# Single-residue swaps in a nanobody against a DUF424 protein

The target was a DUF424 domain-containing protein from the TACK group.

Target sequence: MAGLALDDVWVKVHKQGKQVLVAICDADLLGKEIKHGDVTIRITERFYGGFLTDIEEALRLMEEATSANLIGTKIVEAAVKRGFIHREAVVEIASIPHAMMVKV

Starting nanobody: EVQLVESGGGLVKPGGSLRLSCAASGFTFSNYYLAWFRQAPGKEREFVSAITTGGATSYADSVKGRFTISRDNAKNSLYLQMNSLRAEDTAVYYCAAQPNDPGDSDNPPLNVWGQGTLVTVSS

Predicted structure:
């Protein structure tokens, strides 16, 4: 009997010509605002709210994309482990990591 | 047309300072995650610093305490203040922009890069 996936993330694919940006957030973050002092990040459905999937599928989509925008501990840690994101490039706001991936 | 243009590079002695600027045309920075990268001759492009739409920042360990990233959305500009420069900071510096929230734009540019500005740190 399968339980609920612990690593569900929201993924939205943005395409423009040859560019493919994959916006990914941990499932529990969609629709939230994250504040720490004067810093605010809005996790909008318009940018992140495409479809739910597991972390492994999200990473496969990142690998095929030309860029990615990631927010949340689960997805960012997974991406760092896979070598898609350099740890130094991660920005943390209220202990929630945010990172971009751009293929050069 | 969509463009990022870096300026402010040049020749400087070790211990000196430079301020790099990056100006956007054809789009606005307000919904964009911004970053500086650099590339020394014969090396891969490496991360220097990033700033989110909300103003949170990160820095490569090699530049922490010496470089400061900032943004001015009203001037559609990104900056990198570089202090205590060292020979190993010699590189072409690139600014980059990625949308973080498309806002009301119906087709915002994805992943915009500048052409680079050369910084040389030499005696």

All structures and binding outcomes here were computed, and none was checked by experiment.

Trial 1. N107D replaced a CDR3 asparagine that lay against target Gln16 and hydrogen-bonded to it through side chain and backbone. Predicted affinity was essentially unchanged, and the starting design remained the incumbent. Asp107 kept a hydrogen bond to Gln16, suggesting that the asparagine's other contacts were dispensable.

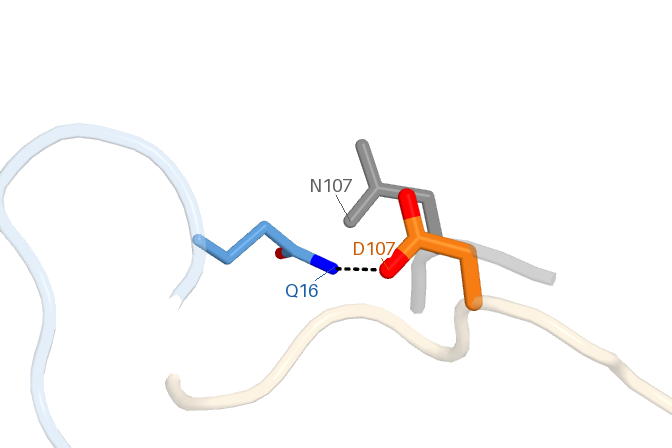
N107D beside target Gln16, with the old side chain gray, the new one orange and target residues blue. Here and below, any dashes link polar atoms that lie close in one sampled model; a bond that most other predictions lack is treated as absent in the text.

Trial 2. P102S exchanged a CDR3 proline that rested on target Phe47. The modelled interface deteriorated sharply. The variant could not be placed reliably, possibly because a small polar side chain offers little to an aromatic ring.

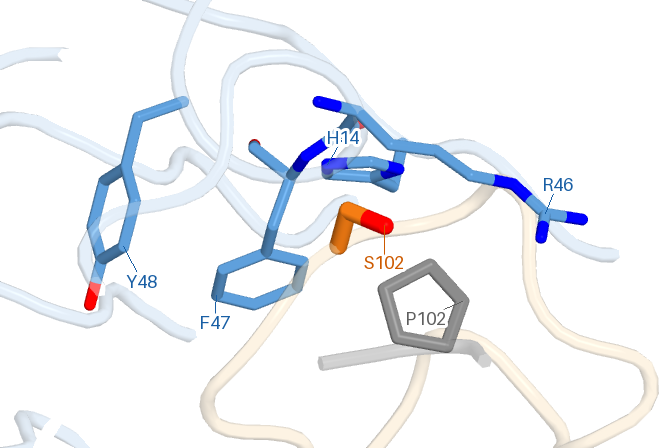
P102S overlaid on the earlier pose, near target His14, Arg46, Phe47 and Tyr48.

Trial 3. P102F put phenylalanine in place of the same proline beside target Phe47. Predicted affinity increased greatly, and the variant became the incumbent. Phe102 reached target His14 and Arg46 as well as Phe47, while binder Asp101 gained a hydrogen bond to target Thr44. The larger ring probably covered surface that proline had left exposed.

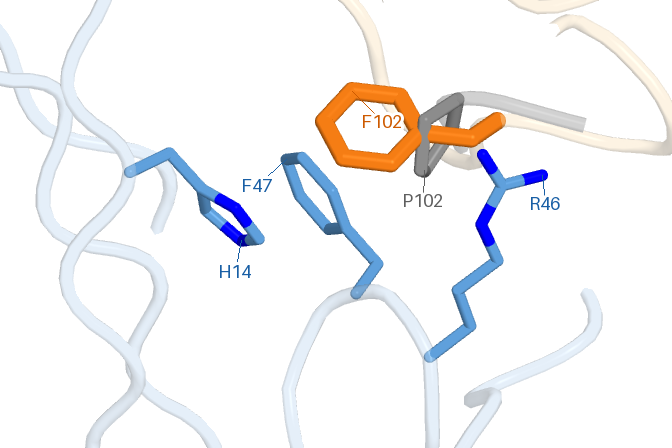
P102F with target His14, Arg46 and Phe47.

Trial 4. G103R added a side chain to a CDR3 glycine that made a backbone hydrogen bond with target Arg46. The variant scored below the incumbent. That bond disappeared, and Arg103 sat near the similarly charged target Arg42. Repulsion may have contributed, as may the loss of glycine's backbone freedom.

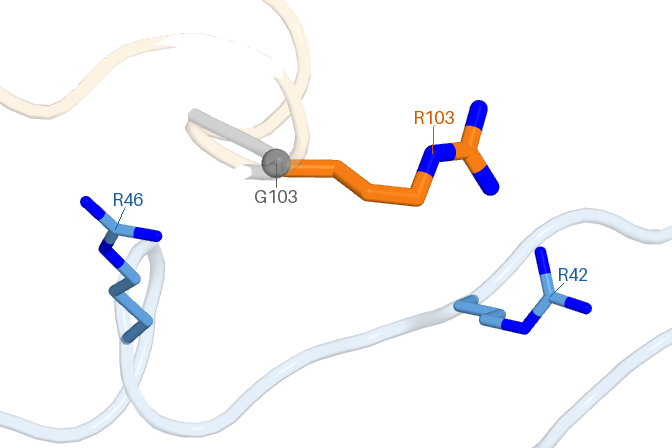
G103R near target Arg42 and Arg46.

Trial 5. F102D substituted aspartate for the CDR3 ring that contacted target His14, Arg46 and Phe47. The swap was predicted to impair binding severely. No dependable binding geometry emerged, but a negative charge near Arg46 was apparently no substitute for nonpolar contact.

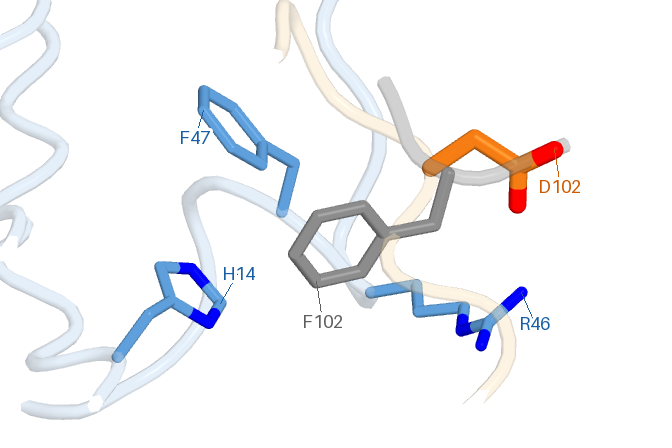
F102D overlaid on the earlier pose, with target His14, Arg46 and Phe47.

Trial 6. G103E introduced an acid at the CDR3 glycine bonded to target Arg46. Predicted affinity decreased. Glu103 kept the backbone bond, while binder Phe102 gained one to Arg46 and binder Ser105 lost its own. Since both charges fared poorly here, the loop probably depended on glycine's small size or flexibility.

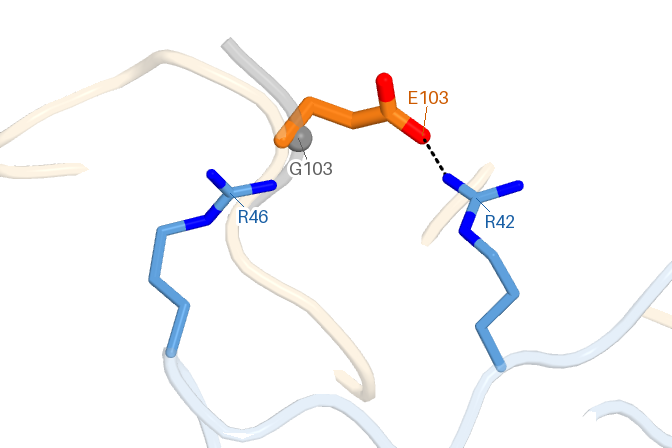
G103E near target Arg42 and Arg46.

Trial 7. Y33R replaced a CDR1 tyrosine lying across target His98, Ala99 and Met100. The result was a much poorer predicted binder. Arg33 still touched His98 and Met100, but binder Gln98 lost its packing against target Asn69, and binder Pro99 lost contact with target Leu21. The long cationic side chain may have disturbed the neighboring CDR3.

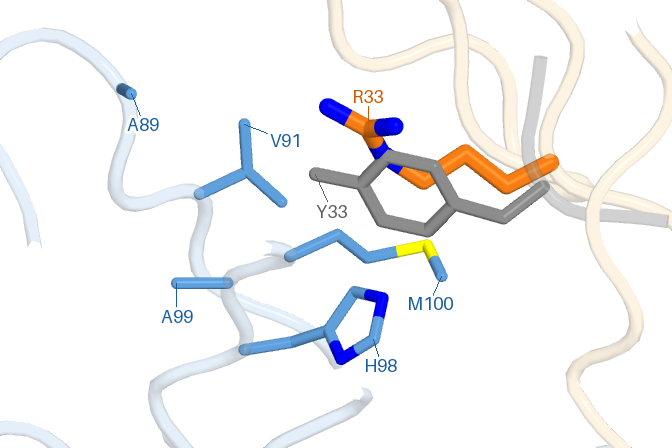
Y33R with target Val91, His98, Ala99 and Met100.

Trial 8. Q98K altered a CDR3 glutamine that sat among target Leu21, Asn69 and Met100, hydrogen-bonding to Asn69 and the Ala68 backbone. The variant scored far below the incumbent. Its placement was uncertain, although lysine would be expected to fit badly where a neutral amide lay close to nonpolar side chains.

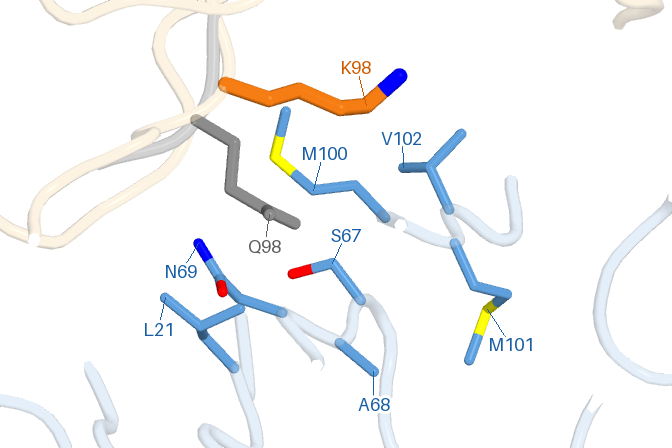
Q98K among target Leu21, Ala68, Asn69 and Met100.

Trial 9. Q98L put a nonpolar side chain in place of the same glutamine, the partner of target Ala68 and Asn69. Predicted affinity decreased steeply. Leu98 touched target Met100 and Val102 but made no hydrogen bonds. Binder Phe102 also lost contact with target His14 and Arg46, and binder Asp61 lost its backbone bond to target Glu88, suggesting that the amide helped to position the wider interface.

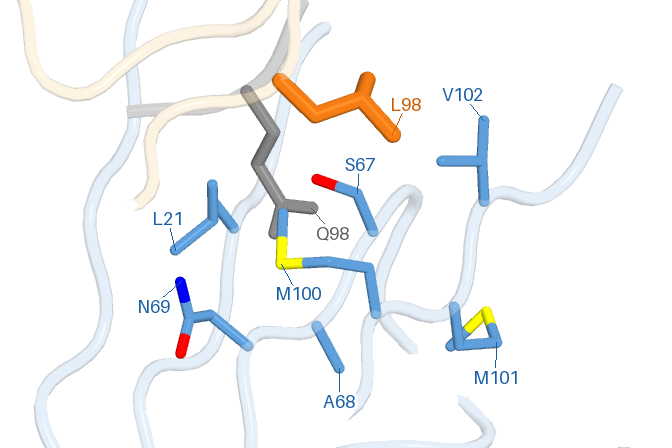
Q98L among target Ala68, Asn69, Met100 and Val102.

Trial 10. S105M replaced a CDR3 serine that shared a backbone hydrogen bond with target Arg46. The variant scored about level with the incumbent and was not kept. Met105 made the same bond, which presumably depended little on the side chain.

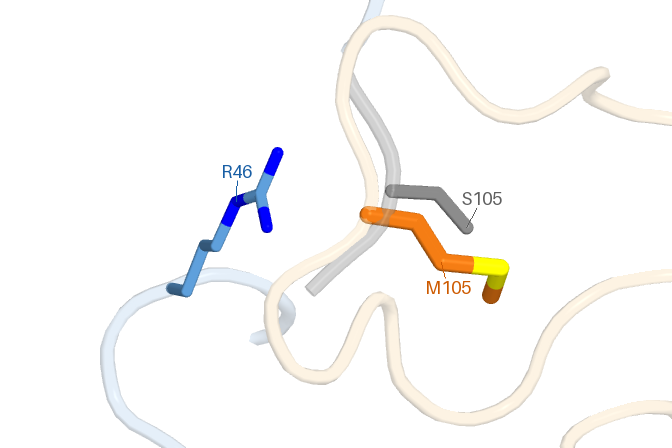
S105M beside target Arg46.

Trial 11. L110Y exchanged a CDR3 leucine nestled among target His14, Lys15, Gln16, Gln19 and Leu21, with a backbone bond to Gln16. The modelled interface deteriorated markedly. No trustworthy arrangement of the complex was obtained; tyrosine may have been too bulky for the site.

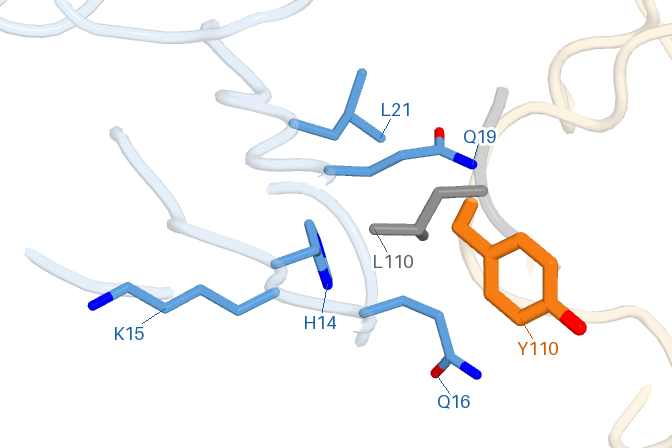
L110Y with target His14, Lys15, Gln16, Gln19 and Leu21.

Trial 12. G54V added a branched side chain to a CDR2 glycine that only grazed target Val39. The swap was predicted to improve binding and was carried forward. Val54 contacted target His36, Val39, Thr40, Ile41 and Ile93, probably burying a largely nonpolar patch that had gone almost unused.

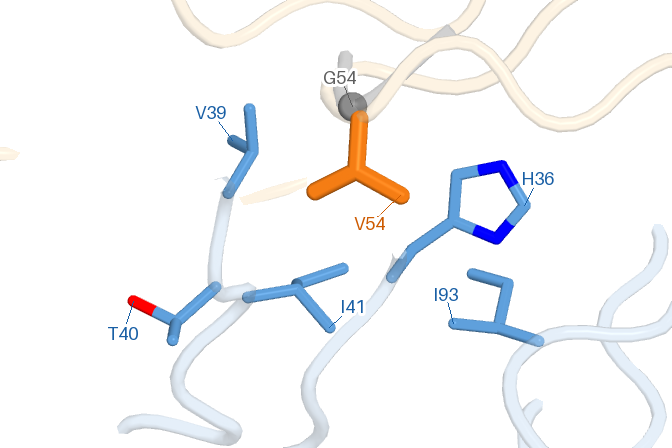
G54V with target His36, Val39, Thr40, Ile41 and Ile93.

Trial 13. S58V changed a CDR2 serine that touched target Val91. Predicted affinity held roughly steady, and the incumbent stayed. Val58 spread across target Ala89, Val90 and Val91, but binder Tyr33 lost contact with target Ala99, as did binder Phe47 with target Glu88. The gains and losses may have cancelled.

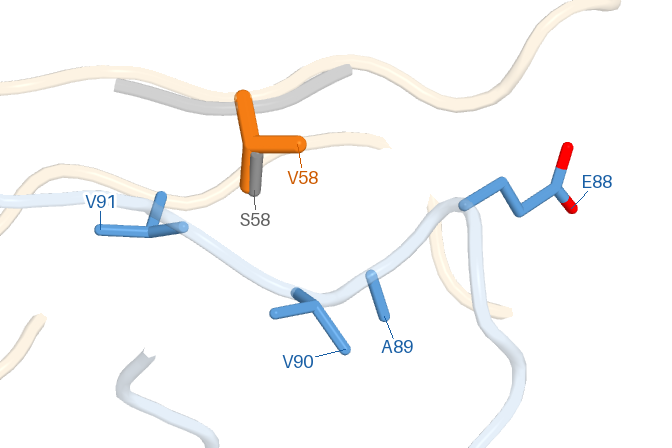
S58V beside target Glu88, Ala89, Val90 and Val91.

Trial 14. N100K replaced a CDR3 asparagine hydrogen-bonded to target Tyr48, Asn69 and His98. This gave a far poorer predicted binder. Lys100 merely brushed target Ile41, Phe47, Tyr48 and Asn69, and binder Gln98 lost its bond to Asn69. A long, charged side chain apparently could not fit the polar network around the compact amide.

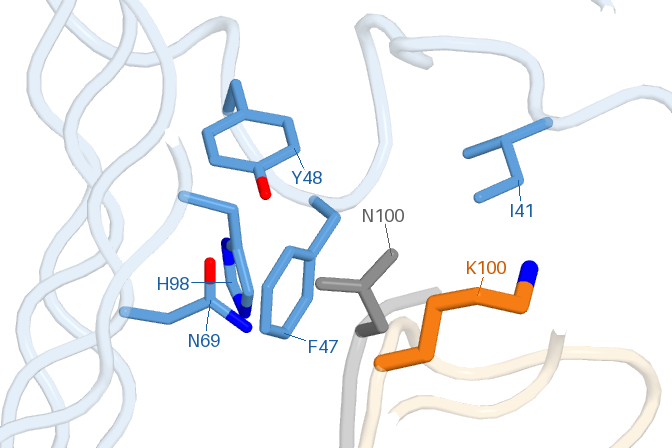
N100K among target Ile41, Phe47, Tyr48, Asn69 and His98.

Trial 15. Y33D substituted a short acid for the CDR1 tyrosine, which by then covered target Val91, His98, Ala99 and Met100. The modelled interface improved, and the variant became the incumbent. Asp33 hydrogen-bonded to target His98, binder Ala35 met target Met100, and binder Ser58 bonded to the target Ala89 backbone, although binder Asn100 lost its bonds to target Asn69 and His98. Taken with trial 7, this suggested that target His98 was better served by a small hydrogen-bond acceptor than by bulk or positive charge.

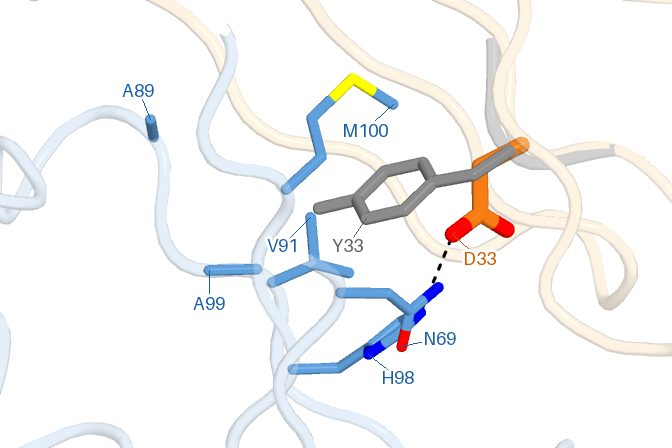
Y33D with target Asn69, Ala89, Val91, His98, Ala99 and Met100.

Trial 16. S58V was repeated on the new incumbent, where the CDR2 serine touched target Val91 and bonded to the Ala89 backbone. Predicted binding scarcely moved, so serine was retained. Val58 again contacted Ala89, Val90 and Val91, and this packing perhaps offset the missing hydrogen bond.

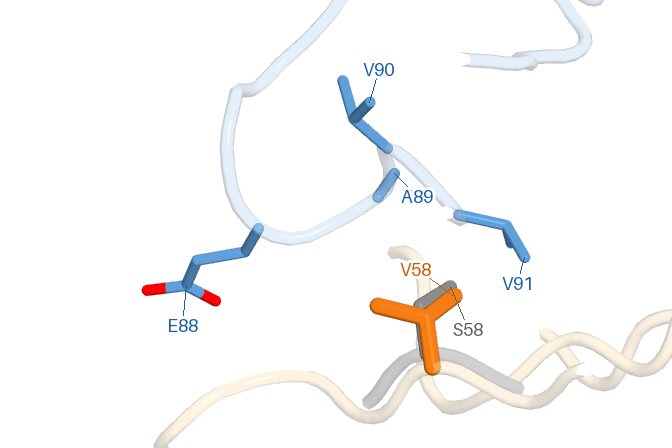
S58V with target Glu88, Ala89, Val90 and Val91.

Trial 17. F102D again removed the CDR3 ring from target His14, Arg46 and Phe47, now with binder Asp33 and Val54 present. Predicted affinity decreased, though less than in trial 5. Asp102 found no stable partner, consistent with a need for nonpolar contact here. The intervening swaps may have cushioned the loss.

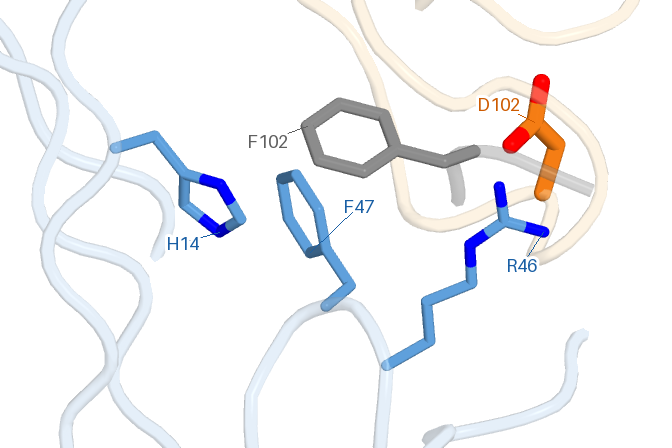
F102D near target His14, Arg46 and Phe47.

Trial 18. Q98H replaced the CDR3 glutamine, which still contacted target Leu21, Asn69 and Met100 and bonded to the Ala68 backbone. The swap was predicted to impair binding. Like leucine, histidine touched only target Met100 and Val102, although binder Asn100 regained its bonds to target Asn69 and His98. The ring probably could not reproduce glutamine's reach to Ala68.

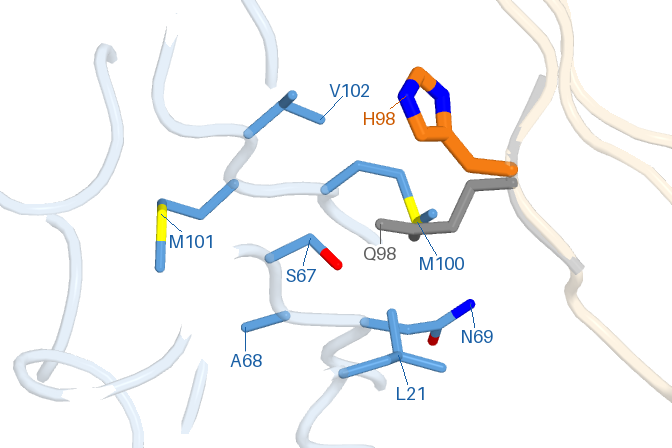
Q98H among target Leu21, Ala68, Asn69, Met100 and Val102.

Trial 19. L110Y was retried at the CDR3 leucine, still surrounded by target His14, Lys15, Gln16, Gln19 and Leu21. The variant scored far below the incumbent. Tyr110 touched only Gln16 and Gln19 and lacked the backbone bond to Gln16, while binder Asn111 lost its backbone bond to Gln19. The larger ring probably pushed this stretch of loop off the target strands.

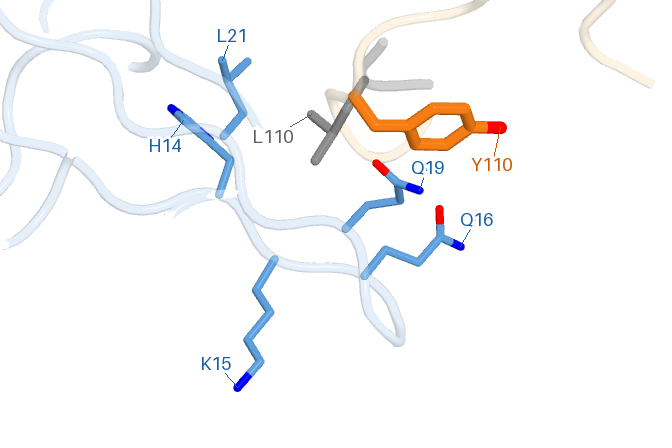
L110Y among target His14, Lys15, Gln16, Gln19 and Leu21.

The best design overall carried Y33D/G54V/P102F. It was a far better predicted binder than the start, and its interface was modelled with confidence.

Final sequence: EVQLVESGGGLVKPGGSLRLSCAASGFTFSNYDLAWFRQAPGKEREFVSAITTVGATSYADSVKGRFTISRDNAKNSLYLQMNSLRAEDTAVYYCAAQPNDFGDSDNPPLNVWGQGTLVTVSS

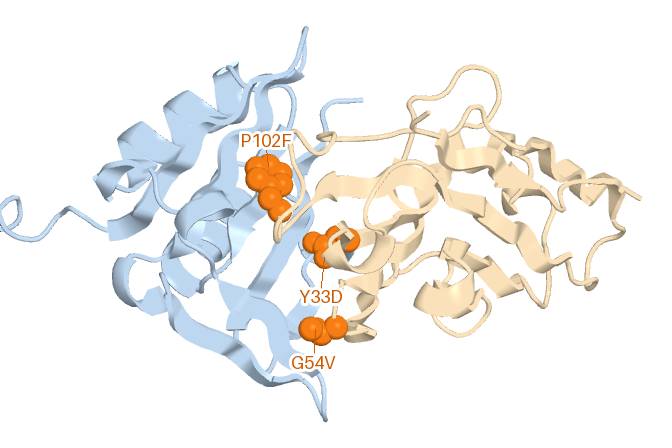
The final complex, with the target pale blue, the binder pale orange and the Y33D/G54V/P102F side chains as orange spheres.

The predictions favored a binder with nonpolar side chains sized to their sites: phenylalanine at 102 against target His14, Arg46 and Phe47; valine at 54 against target Val39, Ile41 and Ile93; and leucine at 110 along the target strands from His14 to Leu21. The preferred polar residues were glutamine at 98, bonded to the target Ala68 backbone, and aspartate at 33, bonded to target His98. Glycine was favored at 103, and so was asparagine over lysine at 100, though that was tested only before Y33D.

Binder positions 58, 105 and 107 tolerated the swaps tried, without predicted gain. The models disfavored positive charge at 33, 98 and 100, either charge at 103, small polar residues at 102, leucine or histidine at 98, and tyrosine's bulk at 110.